An antibody Fv against a RelE/ParE family toxin

The starting design was an antibody Fv of 229 residues, with loops from both chains resting on a largely helical face of its target, a type II toxin-antitoxin system toxin of the RelE/ParE family.

The target: MEFRFDDPKLELLYSTGGGPLRTKLSEAIVRQFFKVVGNIDAATDERELRALKSRRFEKLSGDLAGRYSMRLNDQFRLVFKFDDKVLVIEEIKDYHR

The starting design: VH: QVQLVESGGGLVQPGGSLRLSCAASGLNFSKSNMNWVRQAPGKGLEWVSVIYYIGITSYADSVKGRFTISRHNSKNTLYLEMNSLRPEDTAVYYCARTKQAVMFGMTVWGQGTTVTVSS VL: DIQLTQSPSSLSASVGDRVTITCQASQDIYRALNWYQQKPGKAPKLLIYDATSLHTGVPSRFSASGSGTDFTFTISSLQPEDIATYYCQHGYSLYDSKKTFGGGTKVEIK

The two are predicted to dock like this:
Amino acid sequence: MEFRFDDPKLELLYSTGGGPLRTKLSEAIVRQFFKVVGNIDAATDERELRALKSRRFEKLSGDLAGRYSMRLNDQFRLVFKFDDKVLVIEEIKDYHR
Amino acid sequence: QVQLVESGGGLVQPGGSLRLSCAASGLNFSKSNMNWVRQAPGKGLEWVSVIYYIGITSYADSVKGRFTISRHNSKNTLYLEMNSLRPEDTAVYYCARTKQAVMFGMTVWGQGTTVTVSS
Amino acid sequence: DIQLTQSPSSLSASVGDRVTITCQASQDIYRALNWYQQKPGKAPKLLIYDATSLHTGVPSRFSASGSGTDFTFTISSLQPEDIATYYCQHGYSLYDSKKTFGGGTKVEIK
Repeated sequence: MEFRFDDPKLELLYSTGGGPLRTKLSEAIVRQFFKVVGNIDAATDERELRALKSRRFEKLSGDLAGRYSMRLNDQFRLVFKFDDKVLVIEEIKDYHR
Repeated sequence: QVQLVESGGGLVQPGGSLRLSCAASGLNFSKSNMNWVRQAPGKGLEWVSVIYYIGITSYADSVKGRFTISRHNSKNTLYLEMNSLRPEDTAVYYCARTKQAVMFGMTVWGQGTTVTVSS
Repeated sequence: DIQLTQSPSSLSASVGDRVTITCQASQDIYRALNWYQQKPGKAPKLLIYDATSLHTGVPSRFSASGSGTDFTFTISSLQPEDIATYYCQHGYSLYDSKKTFGGGTKVEIK
């Protein structure tokens, strides 16, 4: 499905494997970030993303109403929104504790 | 059908210049990271250069300052401008595509174009 | 820069043999290592990416393992069509956006 990055640091990490986020995230998280964005790229629509049980696609509430998340691991999630039919990746967020 | 086709190889004298082209079809070129990889006769693979879909470039030390990678997204074409050519630049030059994410390998390769640098 | 040392440089084995090739990185590259097959006169072909992931359409007799600096590529039962040169390749790292290939391993049938 069509997607873009709202944060240029995430796009730099995704495309090159480098940039300022590289030193702030573990290798395992960076690898899961690549995989989850790869899942987004390959999916035809959000239904295919919801079908990925391990990613735990969730609609968020409260201050993050209108956003969604997909799991990177037990601690971190990828947070995104939809702008019309385009998935907009906003951040990697720490949800654990 | 996904395809990459290189062209522009040939015989050139030392110190000469040459421009290689790589025409892409059946893939999302504007979202592809594009590479040049060369192989000298009887030798192994040597990575030459990458241009990421965001426009950032990187070069092997052996070609830095002499070669320029570029792309024209509306033409689905990758280029390599080679200047100050040396006999050791003699090789088959492949273009190769990595998907948008860097973690994937080079999944699509052309058949190569031959560059010969000799007097 | 990341250097990749591939061993052995060549080997000869019989059909049905288990073949093992190693690749050692000069620095920790975590899982940023790919494996390619190149048959004589042909362009390279991706077999394995992200250290262990089998590329679509690649036979299951091919596998790979490792992380960090030490990586292993295995053909569980060598077939005649597996005559090729095999390359490891570093795709990205914390410290270097350059991509490098190992020196290659030529595999022949006895």

Every structure and every change in binding here came from computation, and none was measured. Residues are numbered sequentially along each chain.

The heavy chain gathered around target E11, L12, Y14, S15 and T16, while the light chain met target R22, E27 and R31. Both chains reached target F34. This design served as the current lead until a variant outdid it.

The first variant combined heavy I54->Y and light Y30->R. The isoleucine had rested against target E11 and L12, and the tyrosine against target E27. Put simply, the pair was predicted to make the binder stick far less tightly. The complex could not be placed reliably, so neither substitution could be singled out, and both were dropped.

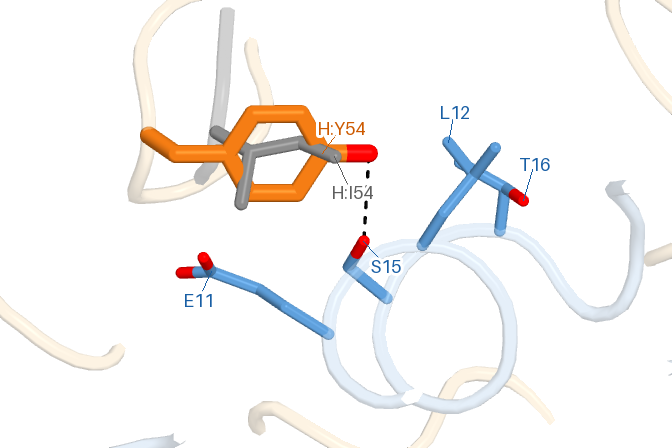
Heavy I54->Y, with the old side chain in gray, the new one in orange, and target E11, L12, S15 and T16 in blue. Dashes in these pictures mark polar contacts in a single prediction; only those that persist from model to model count as bonds in the text.

Next came heavy Y53->V, at a tyrosine that hydrogen-bonded to target E11 and lay against E11 and S15. The prediction amounted to a setback. Valine made no lasting contact, probably because it lacked both the ring's reach and its hydroxyl.

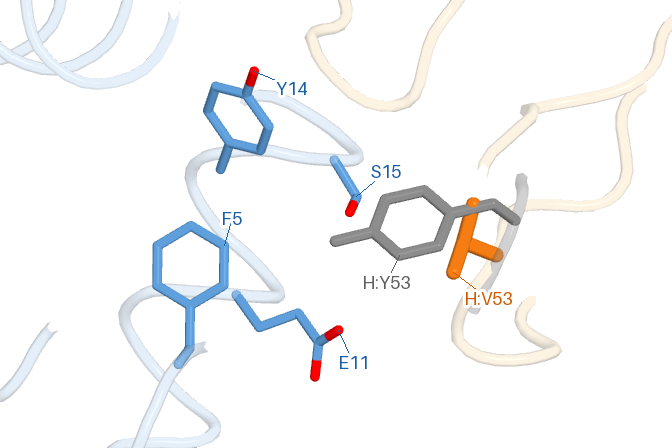
Heavy Y53->V beside target F5, E11, Y14 and S15.

Heavy Y52->M changed the neighboring tyrosine, which covered target S15 and T16. Relative to the current lead, it weakened the predicted association. Methionine kept only T16, while heavy N33 lost its hydrogen bond to the target S15 backbone and light Y92 left target F34. A flexible chain may have braced this region less well than a ring.

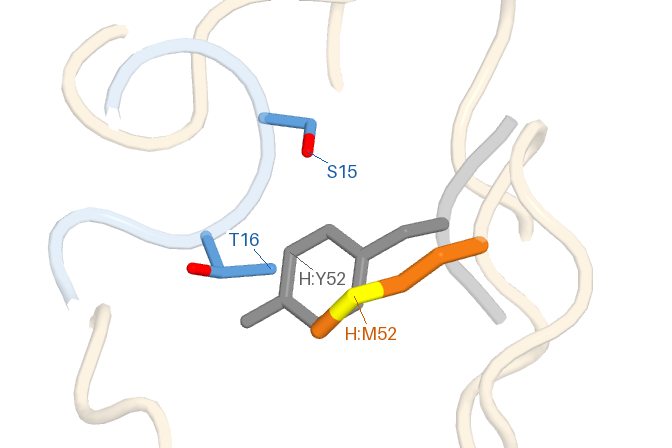
Heavy Y52->M beside target S15 and T16.

Light D50->L replaced an aspartate that formed a salt bridge with target R31. In this variant, the modelled bond with the target was weaker than in the current lead. Leucine found no stable partner, and light R31 also lost touch with target R31. The missing charge pair was the likely cause.

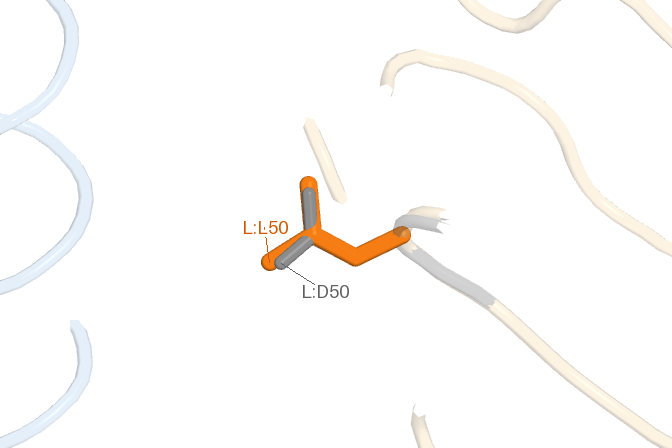
Light D50->L, with the old binder laid onto the new pose and no target residue near enough to draw.

Heavy Y52->F and light Y30->V came together, at tyrosines touching target S15 and T16 in the first case and target E27 in the second. Computed affinity roughly matched that of the current lead, which stayed in place. Both new residues kept those contacts, suggesting that heavy position 52 relied on its ring more than its hydroxyl.

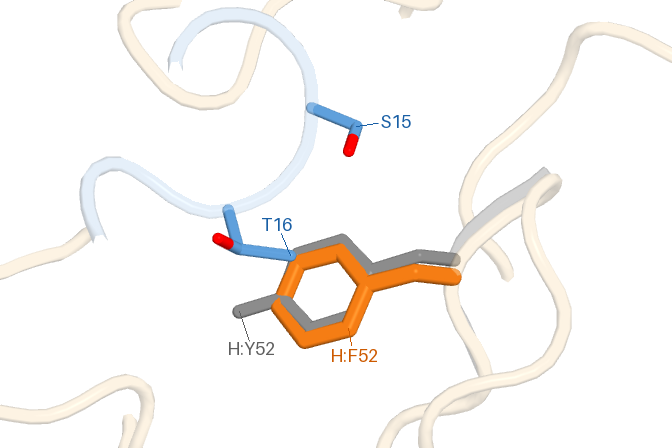
Heavy Y52->F beside target S15 and T16.

Another pair was light Y30->H and light R31->D. The tyrosine had touched target E27, and the arginine had sat against the like-charged target R31. Predicted recognition of the target was intact but no better, so neither was kept. Histidine still met E27, and aspartate formed a salt bridge with target R31. The contacts did not explain why better-matched charges brought no gain.

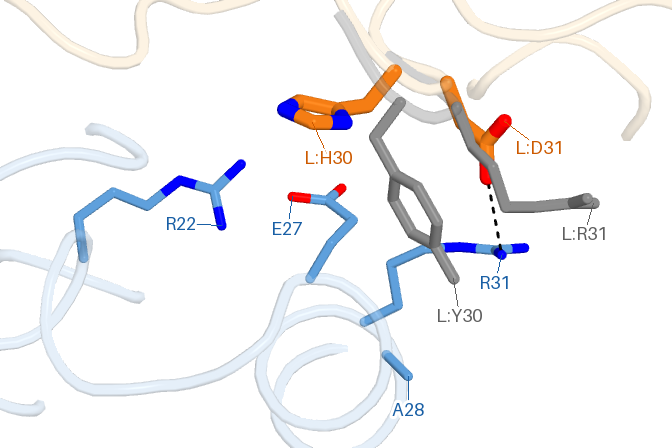
Light Y30->H and R31->D beside target R22, E27, A28 and R31.

Heavy N33->D put a charge where asparagine had hydrogen-bonded to the backbone of target S15. In plain terms, this binder was expected to hold the target less tightly. Aspartate only grazed S15, and heavy V102 lost both its contact with S15 and its backbone hydrogen bond to target Y14. In this setting, the loss of the amide's hydrogen-bond donor apparently went uncompensated.

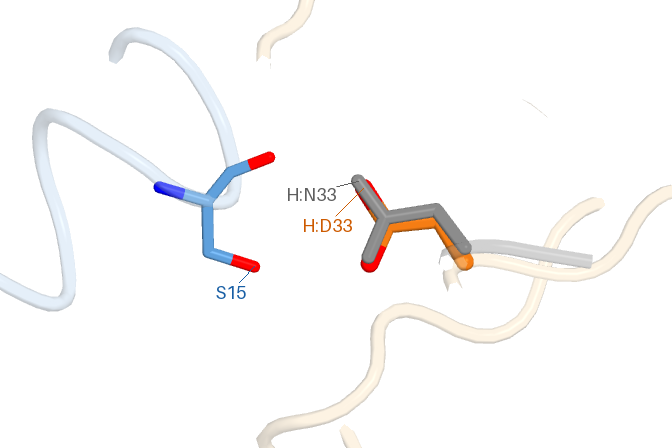
Heavy N33->D beside target S15.

Light L94->F enlarged a residue that leaned on target R22. In summary, the prediction was a neutral change, and leucine stayed. Phenylalanine met the same arginine, so the extra bulk seemed to add nothing.

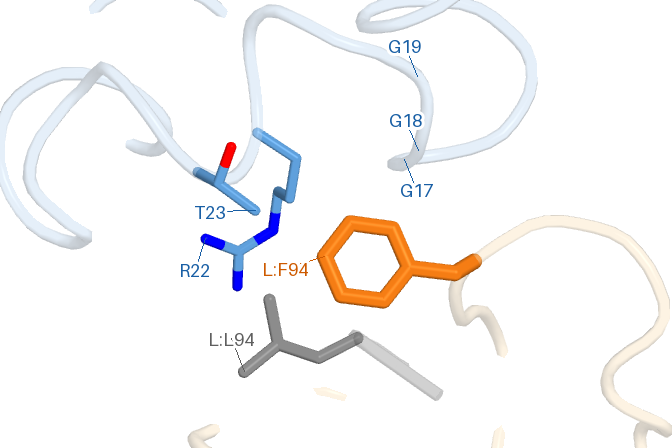
Light L94->F near target G17, G18, G19, R22 and T23, with the old binder laid onto the new pose.

Light L94->V shortened that same leucine beside target R22. Relative to the current lead, it left the computed association about the same and was not adopted. Valine scarcely reached R22, which suggested that this contact was worth little.

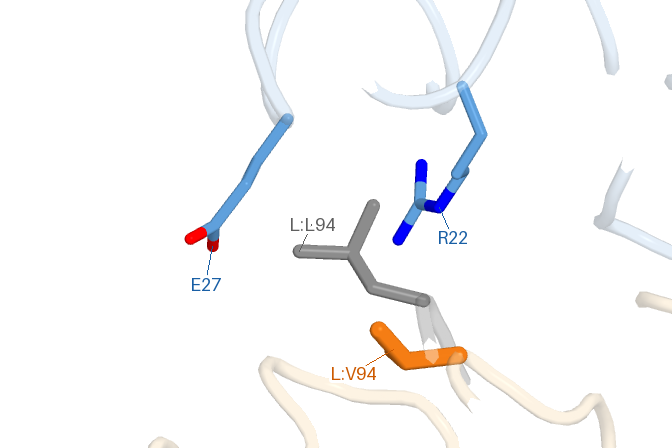
Light L94->V beside target R22 and E27.

Heavy I56->K altered a residue that only brushed target L12. The modelled bond with the target was about as strong as in the current lead, so isoleucine remained. Lysine skimmed target L12 and T16, probably too lightly for its charge to matter.

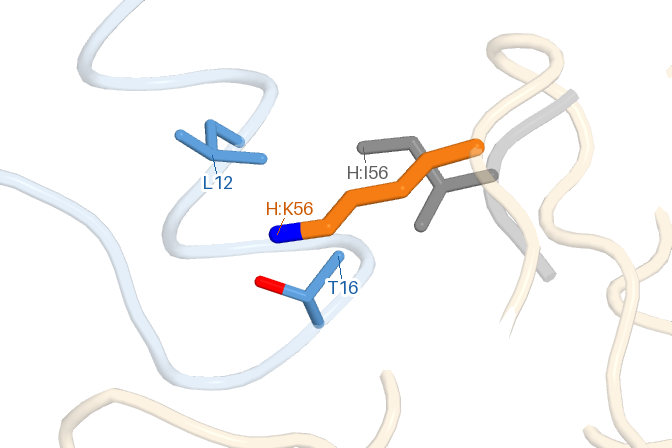
Heavy I56->K beside target L12 and T16.

Light S93->A took the hydroxyl from a serine with no consistent target contact. Predicted affinity was about level with the current lead, which was retained. Alanine came faintly into contact with target G17 and G18, and light Y92 settled against G17, but these additions seemed too minor to count.

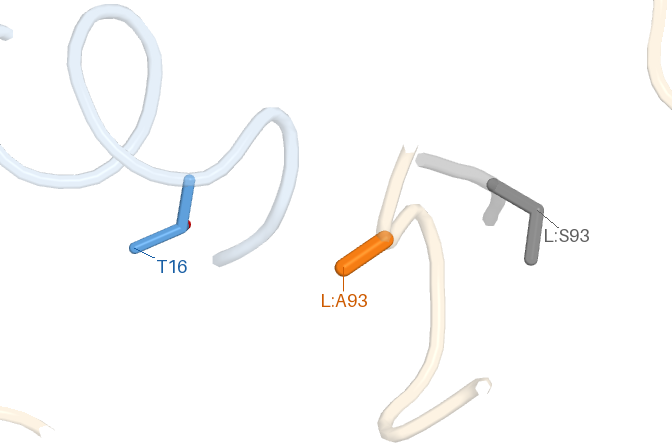
Light S93->A near target T16, with the old binder laid onto the new pose.

Heavy A101->S added a hydroxyl to an alanine lying against target Y14. Predicted recognition of the target was better, and this variant became the current lead. Serine touched the same tyrosine, so the contacts did not explain the gain. A small polar residue may simply have suited the loop.

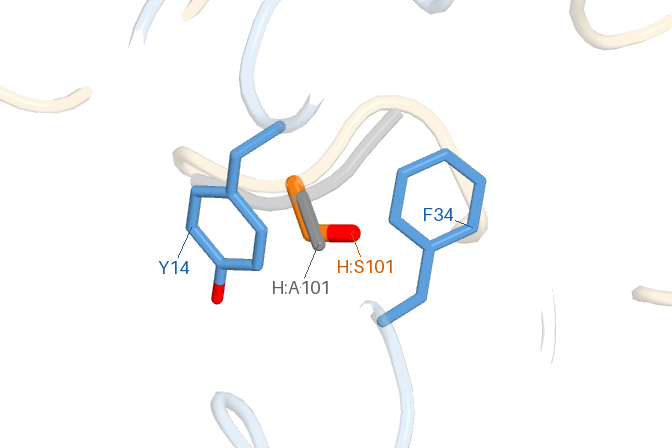
Heavy A101->S beside target Y14 and F34.

On that background, light Y30->D replaced a tyrosine that now touched target E27 and R31. Put simply, the binder was predicted to stick less tightly. Aspartate made a salt bridge with target R31 but also sat close to the negative E27, and that repulsion plausibly outweighed the bridge.

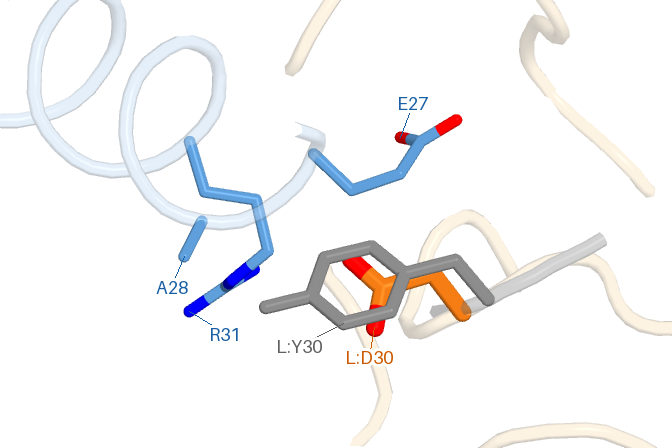
Light Y30->D beside target E27, A28 and R31.

Light L94->G removed the side chain that leaned on target R22. The computed result was an improvement, and glycine joined heavy S101 in the current lead. It lightly touched target T16, G17, G18 and R22, while light D50 gained contact with target R31. Since phenylalanine and valine had changed little, glycine's backbone freedom or minimal size may have let the loop settle better.

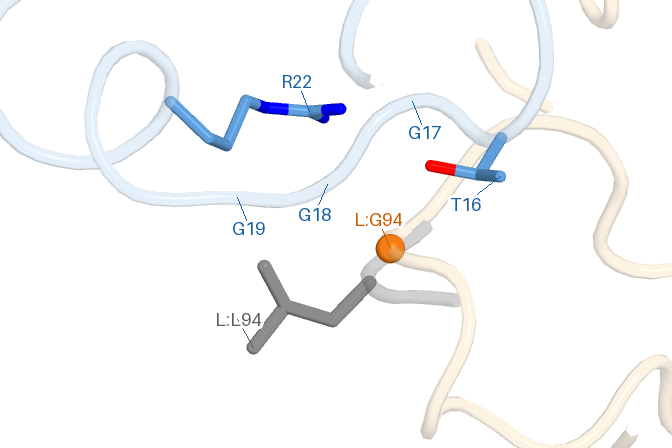
Light L94->G beside target T16, G17, G18, G19 and R22.

Light Y30->D was then tried in this new setting, where the tyrosine spanned target E27, A28 and R31. Relative to the current lead, it weakened the modelled association. Once again aspartate paired with target R31 while crowding E27, pointing to the same conflict of charges.

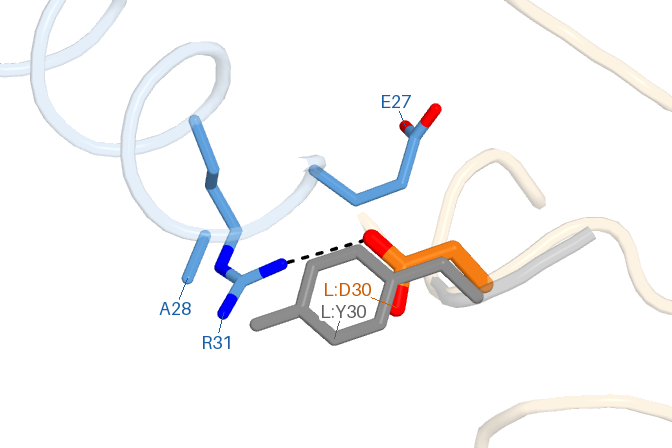
Light Y30->D with target E27, A28 and R31.

Light S97->P changed a loop residue that had no regular contact with the target. In this variant, the predicted bond was weaker than in the current lead. Proline made no lasting contact either, but light Y95 lost its hold on target L12, T16 and G18. Proline's constrained backbone probably reshaped the loop that presented this tyrosine.

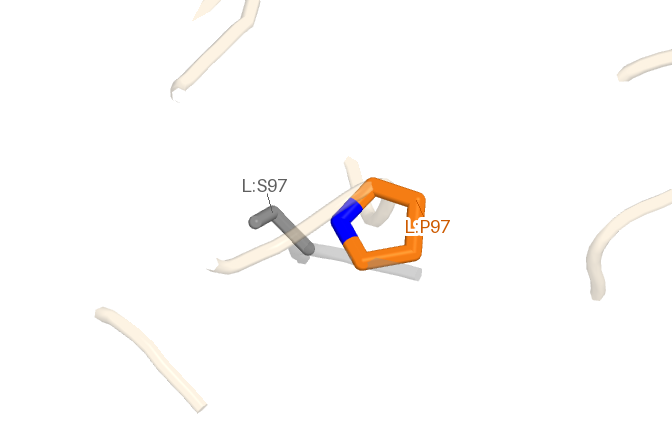
Light S97->P, with no target residue near enough to draw.

Light R31->E was paired with light Y95->D. The arginine had faced target R31, and the tyrosine had covered target L12, T16 and G18. Computed affinity decreased relative to the current lead. Glutamate formed a salt bridge with target R31, but aspartate found no partner. Heavy N33 and S101 gained hydrogen bonds to target S15 and the Y14 backbone, respectively, while heavy V102 lost its links to target Y14, S15 and F34. Losing the tyrosine was a plausible cause, though it was not tested alone.

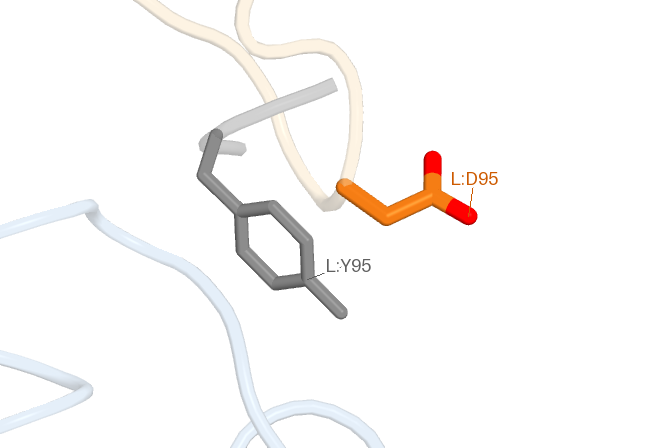
Light Y95->D, with the old binder laid onto the new pose and no target residue near enough to draw.

Heavy N33->D was paired with light Y30->A. The asparagine had hydrogen-bonded to the target S15 backbone, and the tyrosine had covered target E27, A28 and R31. Predicted recognition was better, and both substitutions entered the current lead. Aspartate now hydrogen-bonded to S15, while alanine made no persistent contact. Heavy K31 gained contact with target F3, including a hydrogen bond to its backbone, and heavy Y53 met target Y14. Meanwhile, heavy S101 left Y14, and heavy V102 lost its Y14 hydrogen bond and S15 contact. Because heavy N33->D alone had been a setback in the starting design, the gain seemed to depend on context, and neither substitution could take sole credit.

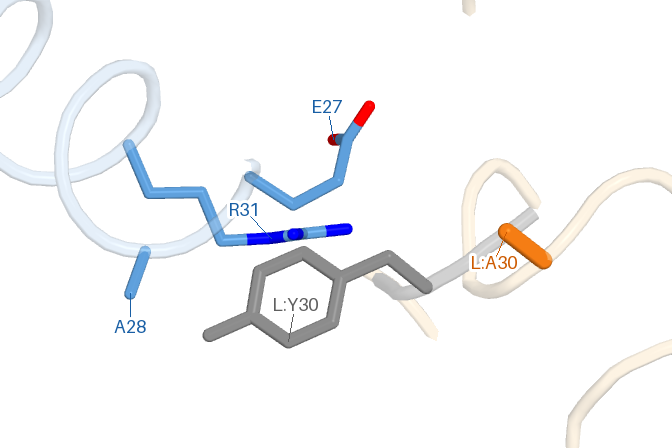
Light Y30->A beside target E27, A28 and R31.

That variant was the best overall, carrying heavy N33->D and A101->S with light Y30->A and L94->G. It was predicted to bind far better than the starting design, and its interface was modelled with confidence.

The final design: VH: QVQLVESGGGLVQPGGSLRLSCAASGLNFSKSDMNWVRQAPGKGLEWVSVIYYIGITSYADSVKGRFTISRHNSKNTLYLEMNSLRPEDTAVYYCARTKQSVMFGMTVWGQGTTVTVSS VL: DIQLTQSPSSLSASVGDRVTITCQASQDIARALNWYQQKPGKAPKLLIYDATSLHTGVPSRFSASGSGTDFTFTISSLQPEDIATYYCQHGYSGYDSKKTFGGGTKVEIK

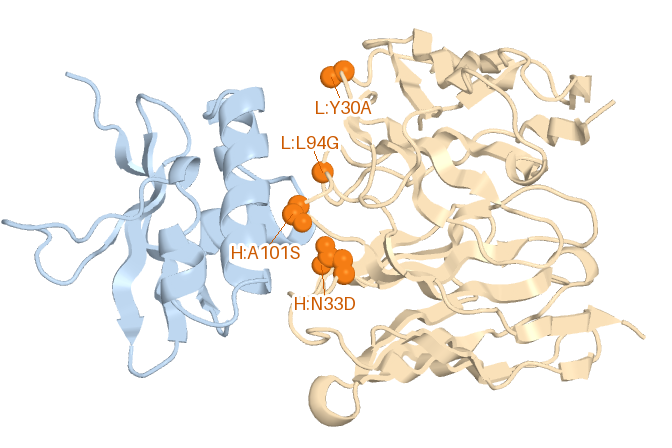
The whole final complex, with the target in pale blue, the binder in pale orange and the side chains that differ from the start as orange spheres.

So what did this target want from a binder? The predictions favored aromatic side chains around target E11 through T16: a ring at heavy 52, a tyrosine at heavy 53 that could also hydrogen-bond to target E11, and light Y95, with heavy I54 alongside. In the final model, heavy M103, heavy F104 and light Y92 surrounded target F34. Polar residues added hydrogen bonds, from heavy N28, K31, D33 and Q100 to target D41, F3, S15 and Y14, respectively.

The predictions also favored an acid at light 50 facing target R31, serine at heavy 101 and glycine at light 94. Aspartate at heavy 33 was favored only alongside alanine at light 30, with that serine and glycine already present. They argued against methionine at heavy 52, valine at heavy 53, leucine at light 50 and proline at light 97. Extra salt bridges to target R31 brought no predicted gain in the variants that made them, and aspartate at light 30, next to target E27, was a choice to avoid.